Substitutions in a minibinder against lipoate-protein ligase

The target was lipoate-protein ligase from Lactobacillaceae.

Target sequence: MAQISYTLSNHQLKGIRLSGDLFSNLDRDSFESALIGTVFDQKTISEIITNQLDTAPIMGISADQLTSMLFSSELN

Starting minibinder: STITGRIIATYRNGQIIRTVEHIRRDGEPDVTITRRFEYRGPLLVRLRVRIETENGVHFRVRDYPASALN

In silico complex, binder last:
Amino acid sequence: MAQISYTLSNHQLKGIRLSGDLFSNLDRDSFESALIGTVFDQKTISEIITNQLDTAPIMGISADQLTSMLFSSELN
Amino acid sequence: STITGRIIATYRNGQIIRTVEHIRRDGEPDVTITRRFEYRGPLLVRLRVRIETENGVHFRVRDYPASALN
């Protein structure tokens, strides 16, 4: 199983943590550092996640799926 | 205000089949969202959502036509 934890404040992604066993070659600290402090806007977050996953894909999850999880349709 | 989310993802055959999300919001009750992903081969065809709030449990289903993914 994999876990994603995030914190939003002041329209920014203040924290994000990837944990668990399901991610492949991704440097989790680098991934998290690229996202922390960014404006919580779907276009901005999607571009960062896509860039990170182009370098180190996560098995079984696309950049669009990961972005969509952070922007849950049930909260729109 | 602050929102904290925690998502637990379950994989089967290299695909995400379920997530459970716990959301905490300042000044608001917690929300739990369970998503079940149904596939036909590599294509997502249905998302079943269970939303638990202070007001009860709500269910939603979204169907994906094959052409809508591209």

All structures and binding outcomes here are predictions from a modelled interface, with nothing measured.

Round 1 made R6G/R35E in the starting design, and predicted affinity decreased. Binder Arg35, on the third strand, had hydrogen bonded to Ser72 in a target helix, whereas glutamate only grazed that serine and Ser68. Binder position 6 made little contact before or after. The lost hydrogen bond may have mattered, but so may putting a flexible glycine in the first strand.

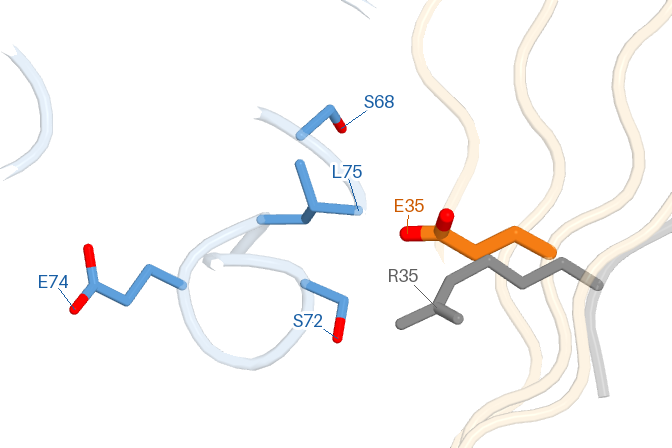
R35E is shown with the old side chain in gray, the new one in orange, and target Ser68, Ser72, Glu74 and Leu75 in blue. Only one of the repeated predictions is pictured each time, with dashes for its possible hydrogen bonds; the discussion ignores those that don't recur across predictions.

Round 2 tried G5D/A9F, which was predicted to bind far worse than the start. Binder Gly5 and Ala9 had formed backbone hydrogen bonds with target Tyr6 and Ala2, pairing the first strand with a target strand. The variant could not be placed reliably on the target. Perhaps one or both larger side chains obstructed that pairing.

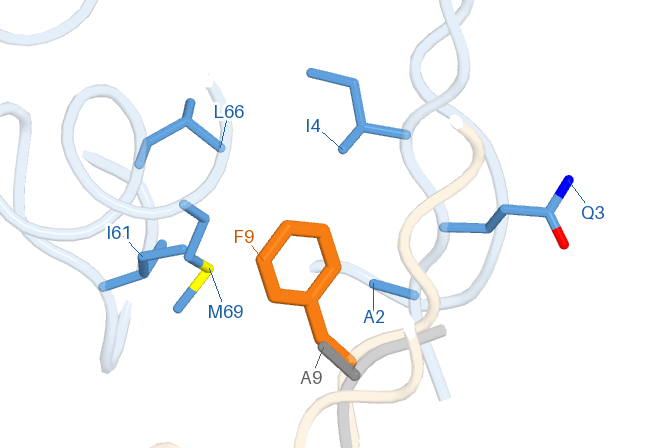
A9F is shown with target Ala2, Ile4, Ile61, Leu66 and Met69.

Round 3 introduced Y11L alone, and predicted affinity increased. On the binder's first strand, Tyr11 had rested against target Gly60, while leucine met the neighboring Ile61 in the same loop. The binder shifted, bringing its Ala9 against target Met69 and its Ile16 against target Gln65, which also gained a hydrogen bond from the backbone of binder Gly14. Packing was lost between binder Ile3 and target Leu8, and between binder Ile16 and target Ile61. The smaller aliphatic side chain probably let the binder settle more favorably against the helix. This became the best design so far.

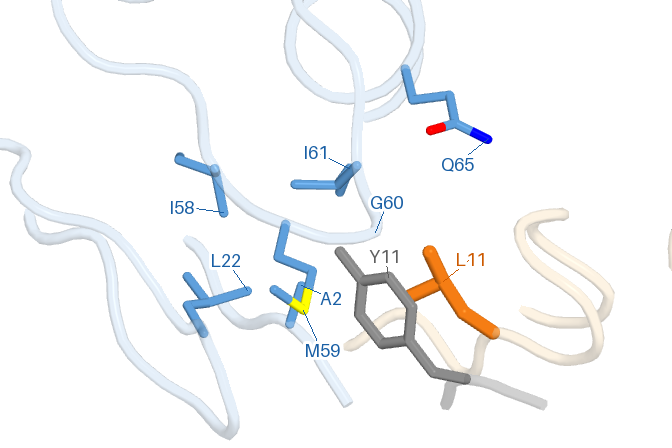
Y11L is shown with target Ala2, Gly60, Ile61 and Gln65.

Round 4 added I7F/R62S to the Y11L design, giving what was expected to be a much weaker binder. Binder Ile7 had lain against target Tyr6 and Met69. Phenylalanine kept the backbone pairing but packed against target Ile4, Leu66 and Met69, and several contacts gained in round 3 disappeared. On the binder's fifth strand, Ser62 lost arginine's faint contact with target Leu75 and Asn76. The ring may have been too bulky for the previous fit, though neither substitution was tested alone.

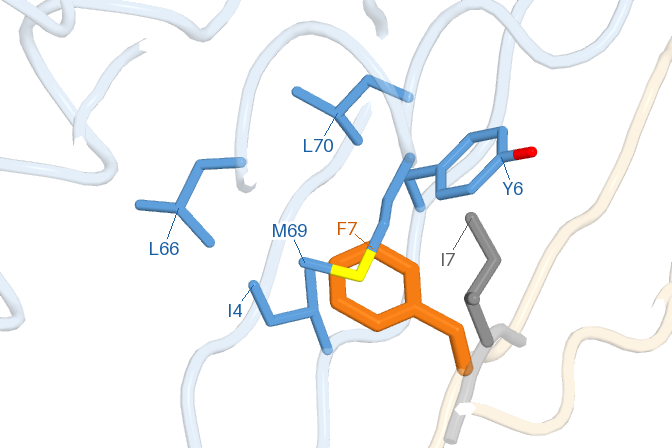
I7F is shown among target Ile4, Tyr6, Leu66, Met69 and Leu70.

In round 5, G5A/R35H sharply decreased predicted affinity. Binder Ala5 kept its backbone bond to target Tyr6 and pressed its methyl group against that residue, while the hydrogen bond from binder Glu21 to the same tyrosine vanished. Binder His35 lay against target Ser72, as arginine had, and added a hydrogen bond to target Asn76. One reading is that even a methyl group disturbed the tyrosine, although the histidine could have contributed.

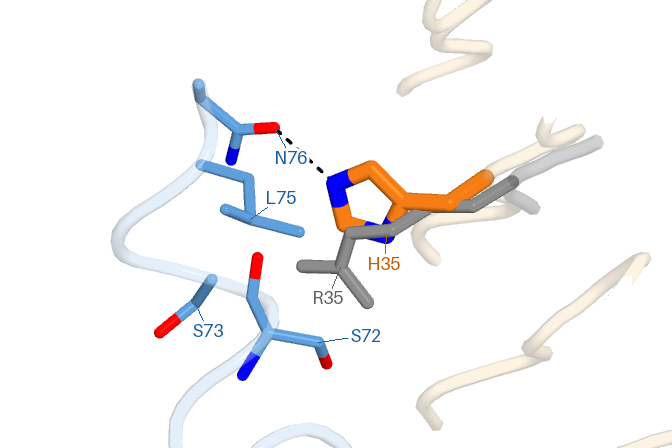
R35H is shown beside target Ser72, Ser73, Leu75 and Asn76.

Round 6 tested T2I/F37W and left predicted affinity about the same. Binder position 2, in a loop, stayed at the fringe of the interface. On the third strand, binder Phe37 had lacked a steady contact, while tryptophan reached target Gln65 and Met69. Packing along the target strand grew on balance, but binder Ala9 lost target Met69 and binder Leu11 lost target Ile61. The gains and losses may have cancelled, and the pair was not kept.

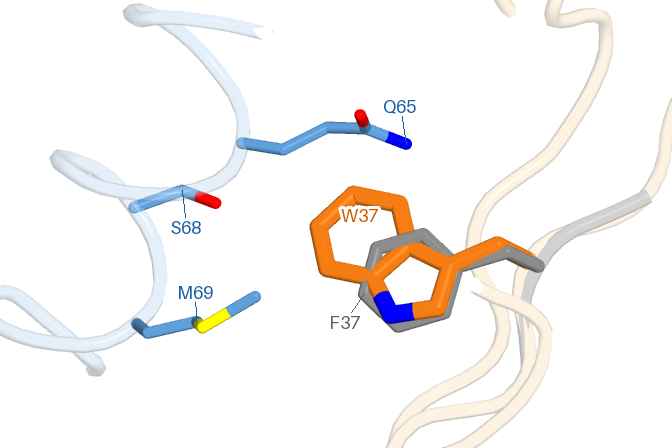
F37W is shown with target Gln65, Ser68 and Met69, with the old binder laid onto the new pose.

The round 7 variant, I8L/G14P, was predicted to bind much worse. Binder Ile8 had touched target Met1 and Gln3, and leucine retained only Gln3. Proline in the binder loop preserved the backbone hydrogen bond to target Gln65, but packing on that glutamine passed from binder Ile16 to Ile17. Losing a strand-favoring branched residue or restricting a glycine turn could each have been costly.

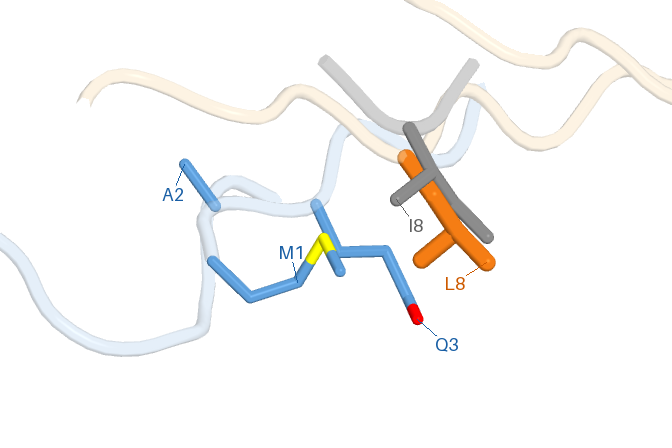
I8L is shown next to target Met1, Ala2 and Gln3.

Round 8 brought T19Q/L43F, and the result was expected to be a stronger binder. On the second strand, binder Thr19 had made no lasting contact, whereas the longer glutamine hydrogen bonded to target Ser72. Binder position 43, on the fourth strand, had no steady target contact with either side chain. An amide reaching the serine hydroxyl is the more visible explanation, but an indirect effect of phenylalanine cannot be excluded. Both substitutions joined Y11L in the best design so far.

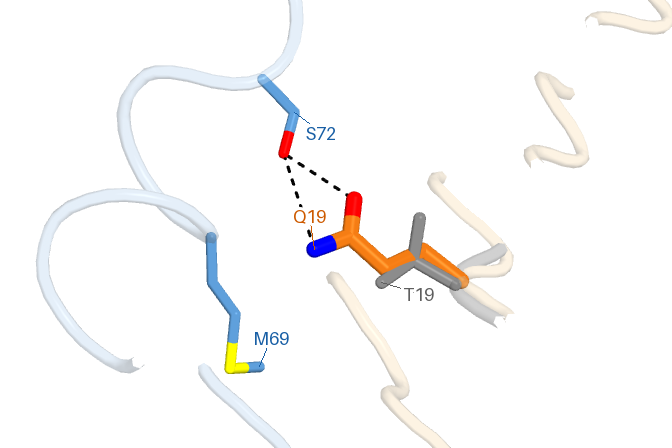
T19Q is shown with target Met69 and Ser72.

Round 9 applied Q19S/R60S to that design, and predicted affinity fell steeply. Binder Ser19 lost the hydrogen bond to target Ser72 and only brushed target Met69, while binder Ser60 gave up a marginal contact with target Asn76. The binder also moved, separating its Ala9 from target Met69 and its Gly14 from target Gln65. Serine was plausibly too short to replace glutamine, though the effect of R60S was not separated out.

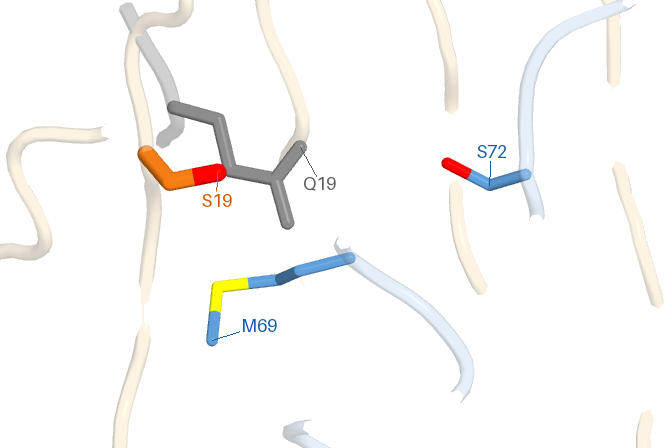
Q19S is shown with target Met69 and Ser72.

With A9I/L11Y in round 10, the design was predicted to bind worse. Binder Ile9 kept alanine's contacts and added packing against target Ala2 and Ile4, and the restored binder Tyr11 still met target Ile61. However, binder Gly14 and Ile16 lost target Gln65, and binder Gln19 lost its bond to target Ser72. Extra bulk on the first strand seems to have favored contact with the target strand at the expense of the helix.

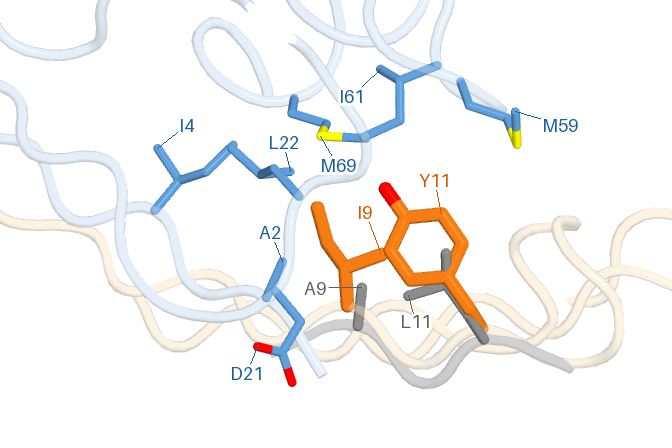
A9I/L11Y is shown with target Ala2, Ile4, Ile61 and Met69, with the old binder laid onto the new pose.

Round 11, I16F/R62I, made no appreciable difference to predicted affinity. On the second strand, binder Phe16 covered target Gln65 and Met69 just as isoleucine had. Binder Ile62 could not make arginine's hydrogen bonds to the backbone of target Leu75 and Asn76, while binder Arg35 gained one to target Ser72. Those backbone bonds therefore looked dispensable or replaceable. Neither substitution was carried forward.

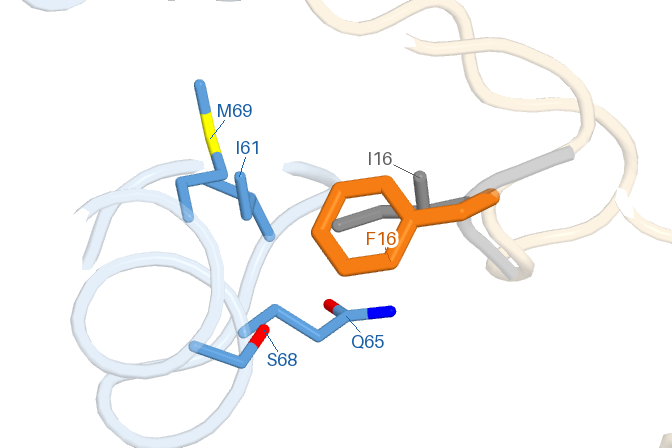
I16F is shown against target Ile61, Gln65, Ser68 and Met69.

Round 12 combined I8K/Q19R, and a far weaker binder was predicted. Binder Lys8 still contacted target Met1 and Gln3. Binder Arg19 bonded to the backbone of target Met69 in place of glutamine's bond to target Ser72. Meanwhile, binder Leu11, Ile16 and Arg35 lost their packing on target Ile61, Gln65 and Ser72, respectively. The long, charged arginine may have unsettled the fit along the helix, and lysine may have supported the first strand less well.

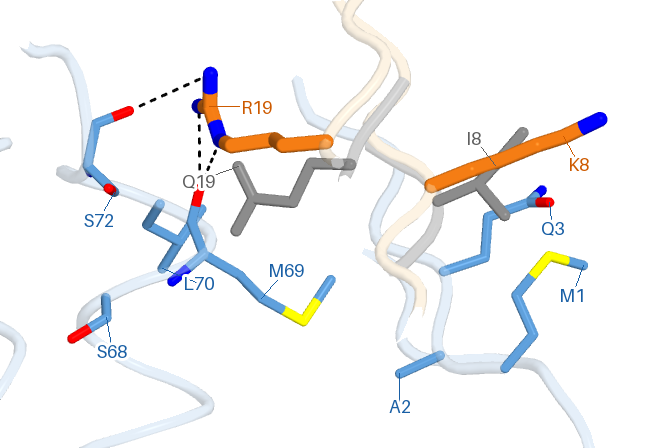
I8K/Q19R is shown with target Met1, Gln3, Met69 and Ser72.

In round 13, E54R was predicted to bind about as well as the best design so far and was not kept. This binder loop position had no stable target contact with either residue, which probably explains why reversing its charge mattered so little.

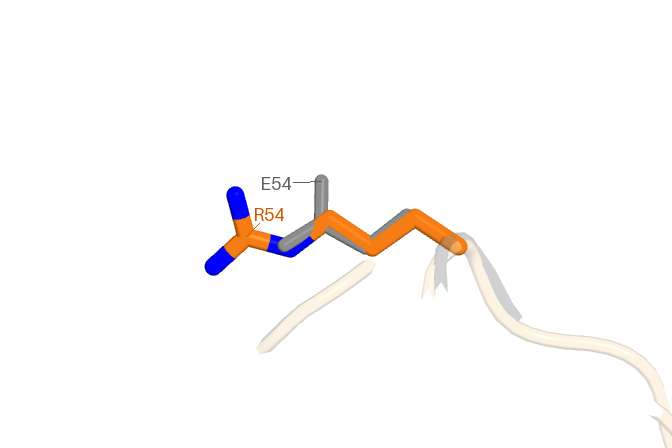
E54R is shown with no target residue near enough to draw.

Round 14 made T4S/R35Q, with predicted affinity essentially unchanged. Binder position 4 only skimmed target Tyr6 and Thr7 either way. Binder Arg35 had packed against target Ser72 and bonded to target Asn76, whereas glutamine bonded to the serine's backbone. Binder Phe37, Leu47 and Arg62 lost their contacts with target Leu75, but binder Ile7 gained target Leu70 and binder Gln19 gained target Met69. It looked like an even trade, and the pair was not adopted.

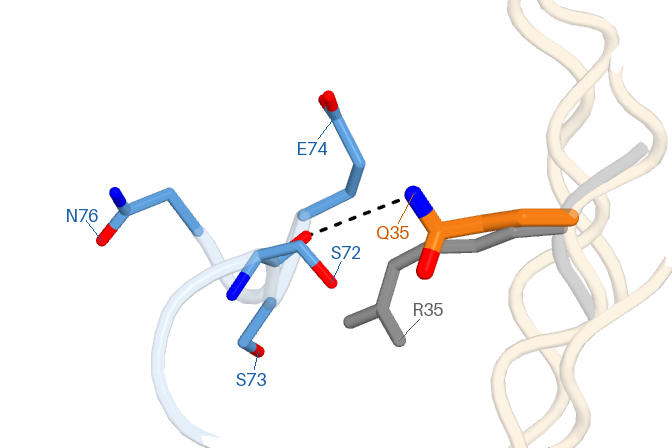
R35Q is shown beside target Ser72, Ser73, Glu74 and Asn76.

Round 15 tested V49Y alone, and predicted affinity decreased. On the fourth strand, binder Val49 had lightly touched target Asn76, and tyrosine added only a glancing contact with target Leu75. Binder Phe37 and Leu47 lost that leucine and binder Arg35 lost its bond to target Asn76, although binder Ile7 gained target Leu70. The ring may have crowded the end of the target chain. Similar losses were tolerated in round 14, perhaps because new hydrogen bonds offset them there.

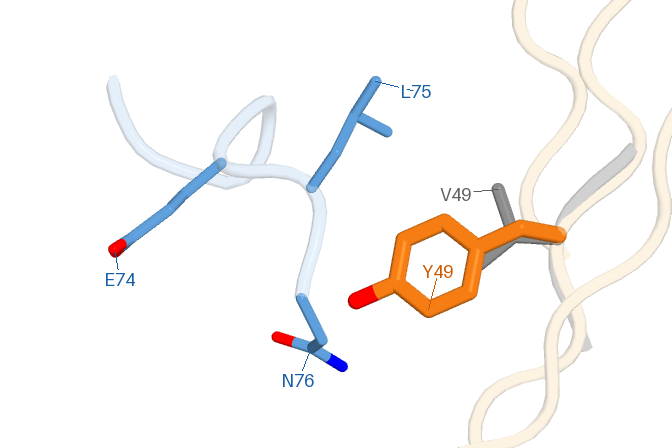
V49Y is shown near target Glu74, Leu75 and Asn76.

The I16N variant of round 16 was expected to be a weaker binder. Binder Ile16 had packed against target Gln65 and Met69, but asparagine held no steady contact. Binder Ala9, Leu11 and Gly14 also lost their hold on target Met69, Ile61 and Gln65, even as binder Ile17 picked up the first two. Since phenylalanine had been tolerated here, the site appeared to need a hydrophobic side chain more than a particular shape.

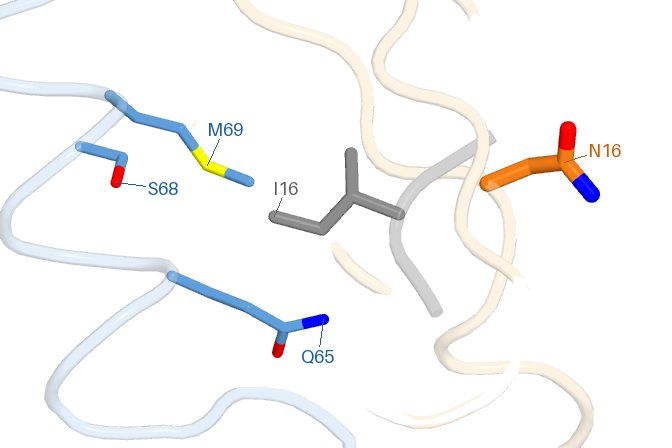
I16N is shown with target Gln65, Ser68 and Met69.

Round 17 tried G5A/R6Y, which was predicted to bind far worse. Binder Arg6 had packed against target Gln3, and tyrosine kept that contact, added a hydrogen bond to it and reached target Ser5. As in round 5, binder Ala5 pressed on target Tyr6, and binder Glu21 lost its bond to that residue. Seeing this with two different partner substitutions points toward G5A, although it was never tested alone.

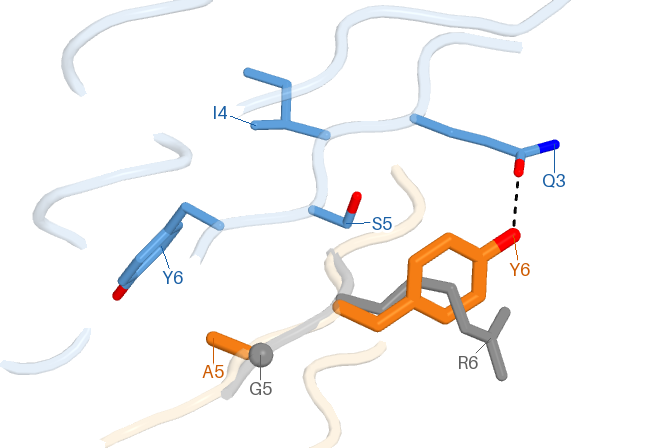
G5A/R6Y is shown along target Gln3, Ile4, Ser5 and Tyr6.

The best design overall came from round 8 and carried Y11L/T19Q/L43F. It was predicted to bind far better than the start, and its interface was modelled with confidence.

Final sequence: STITGRIIATLRNGQIIRQVEHIRRDGEPDVTITRRFEYRGPFLVRLRVRIETENGVHFRVRDYPASALN

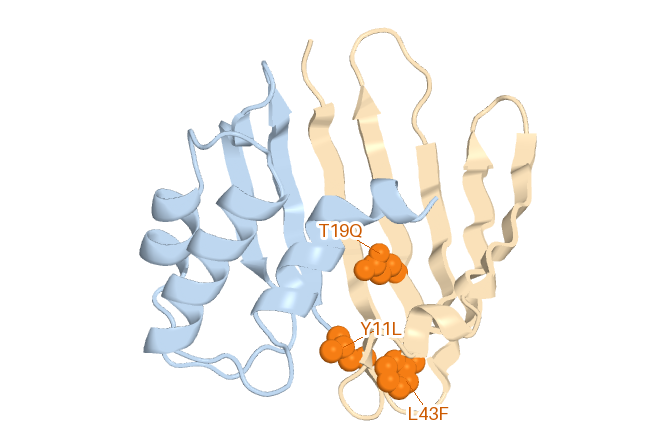
The final complex is shown with the target in pale blue, the binder in pale orange, and the side chains changed by Y11L/T19Q/L43F as orange spheres.

For this target, the predictions favor a binder whose first strand pairs with the target's, through backbone bonds from binder Ile3, Gly5, Ile7 and Ala9 to target Leu8, Tyr6, Ile4 and Ala2. The favored binder strand has glycine at 5, isoleucine at 7 and 8, and alanine at 9, though the evidence for each came from paired substitutions. Beside it, the predictions favor binder Leu11 over tyrosine near target Ile61, and a hydrophobic residue at binder position 16 against target Gln65 and Met69. The preferred polar contacts run from binder Gln19 to target Ser72, from binder Glu21 to target Tyr6, and from the backbone of binder Gly14 to target Gln65.

Binder positions 2, 4, 35, 37, 54 and 62 each accepted at least one substitution with little predicted change. The things to avoid in the binder are asparagine at 16, tyrosine at 49 and, less certainly, added bulk at 5, 7 or 9, proline at 14, and serine or arginine at 19. Extra local contacts often came with lower predicted affinity when others were lost, so the predictions favor side chains that let the binder hold the target's strand and helix together.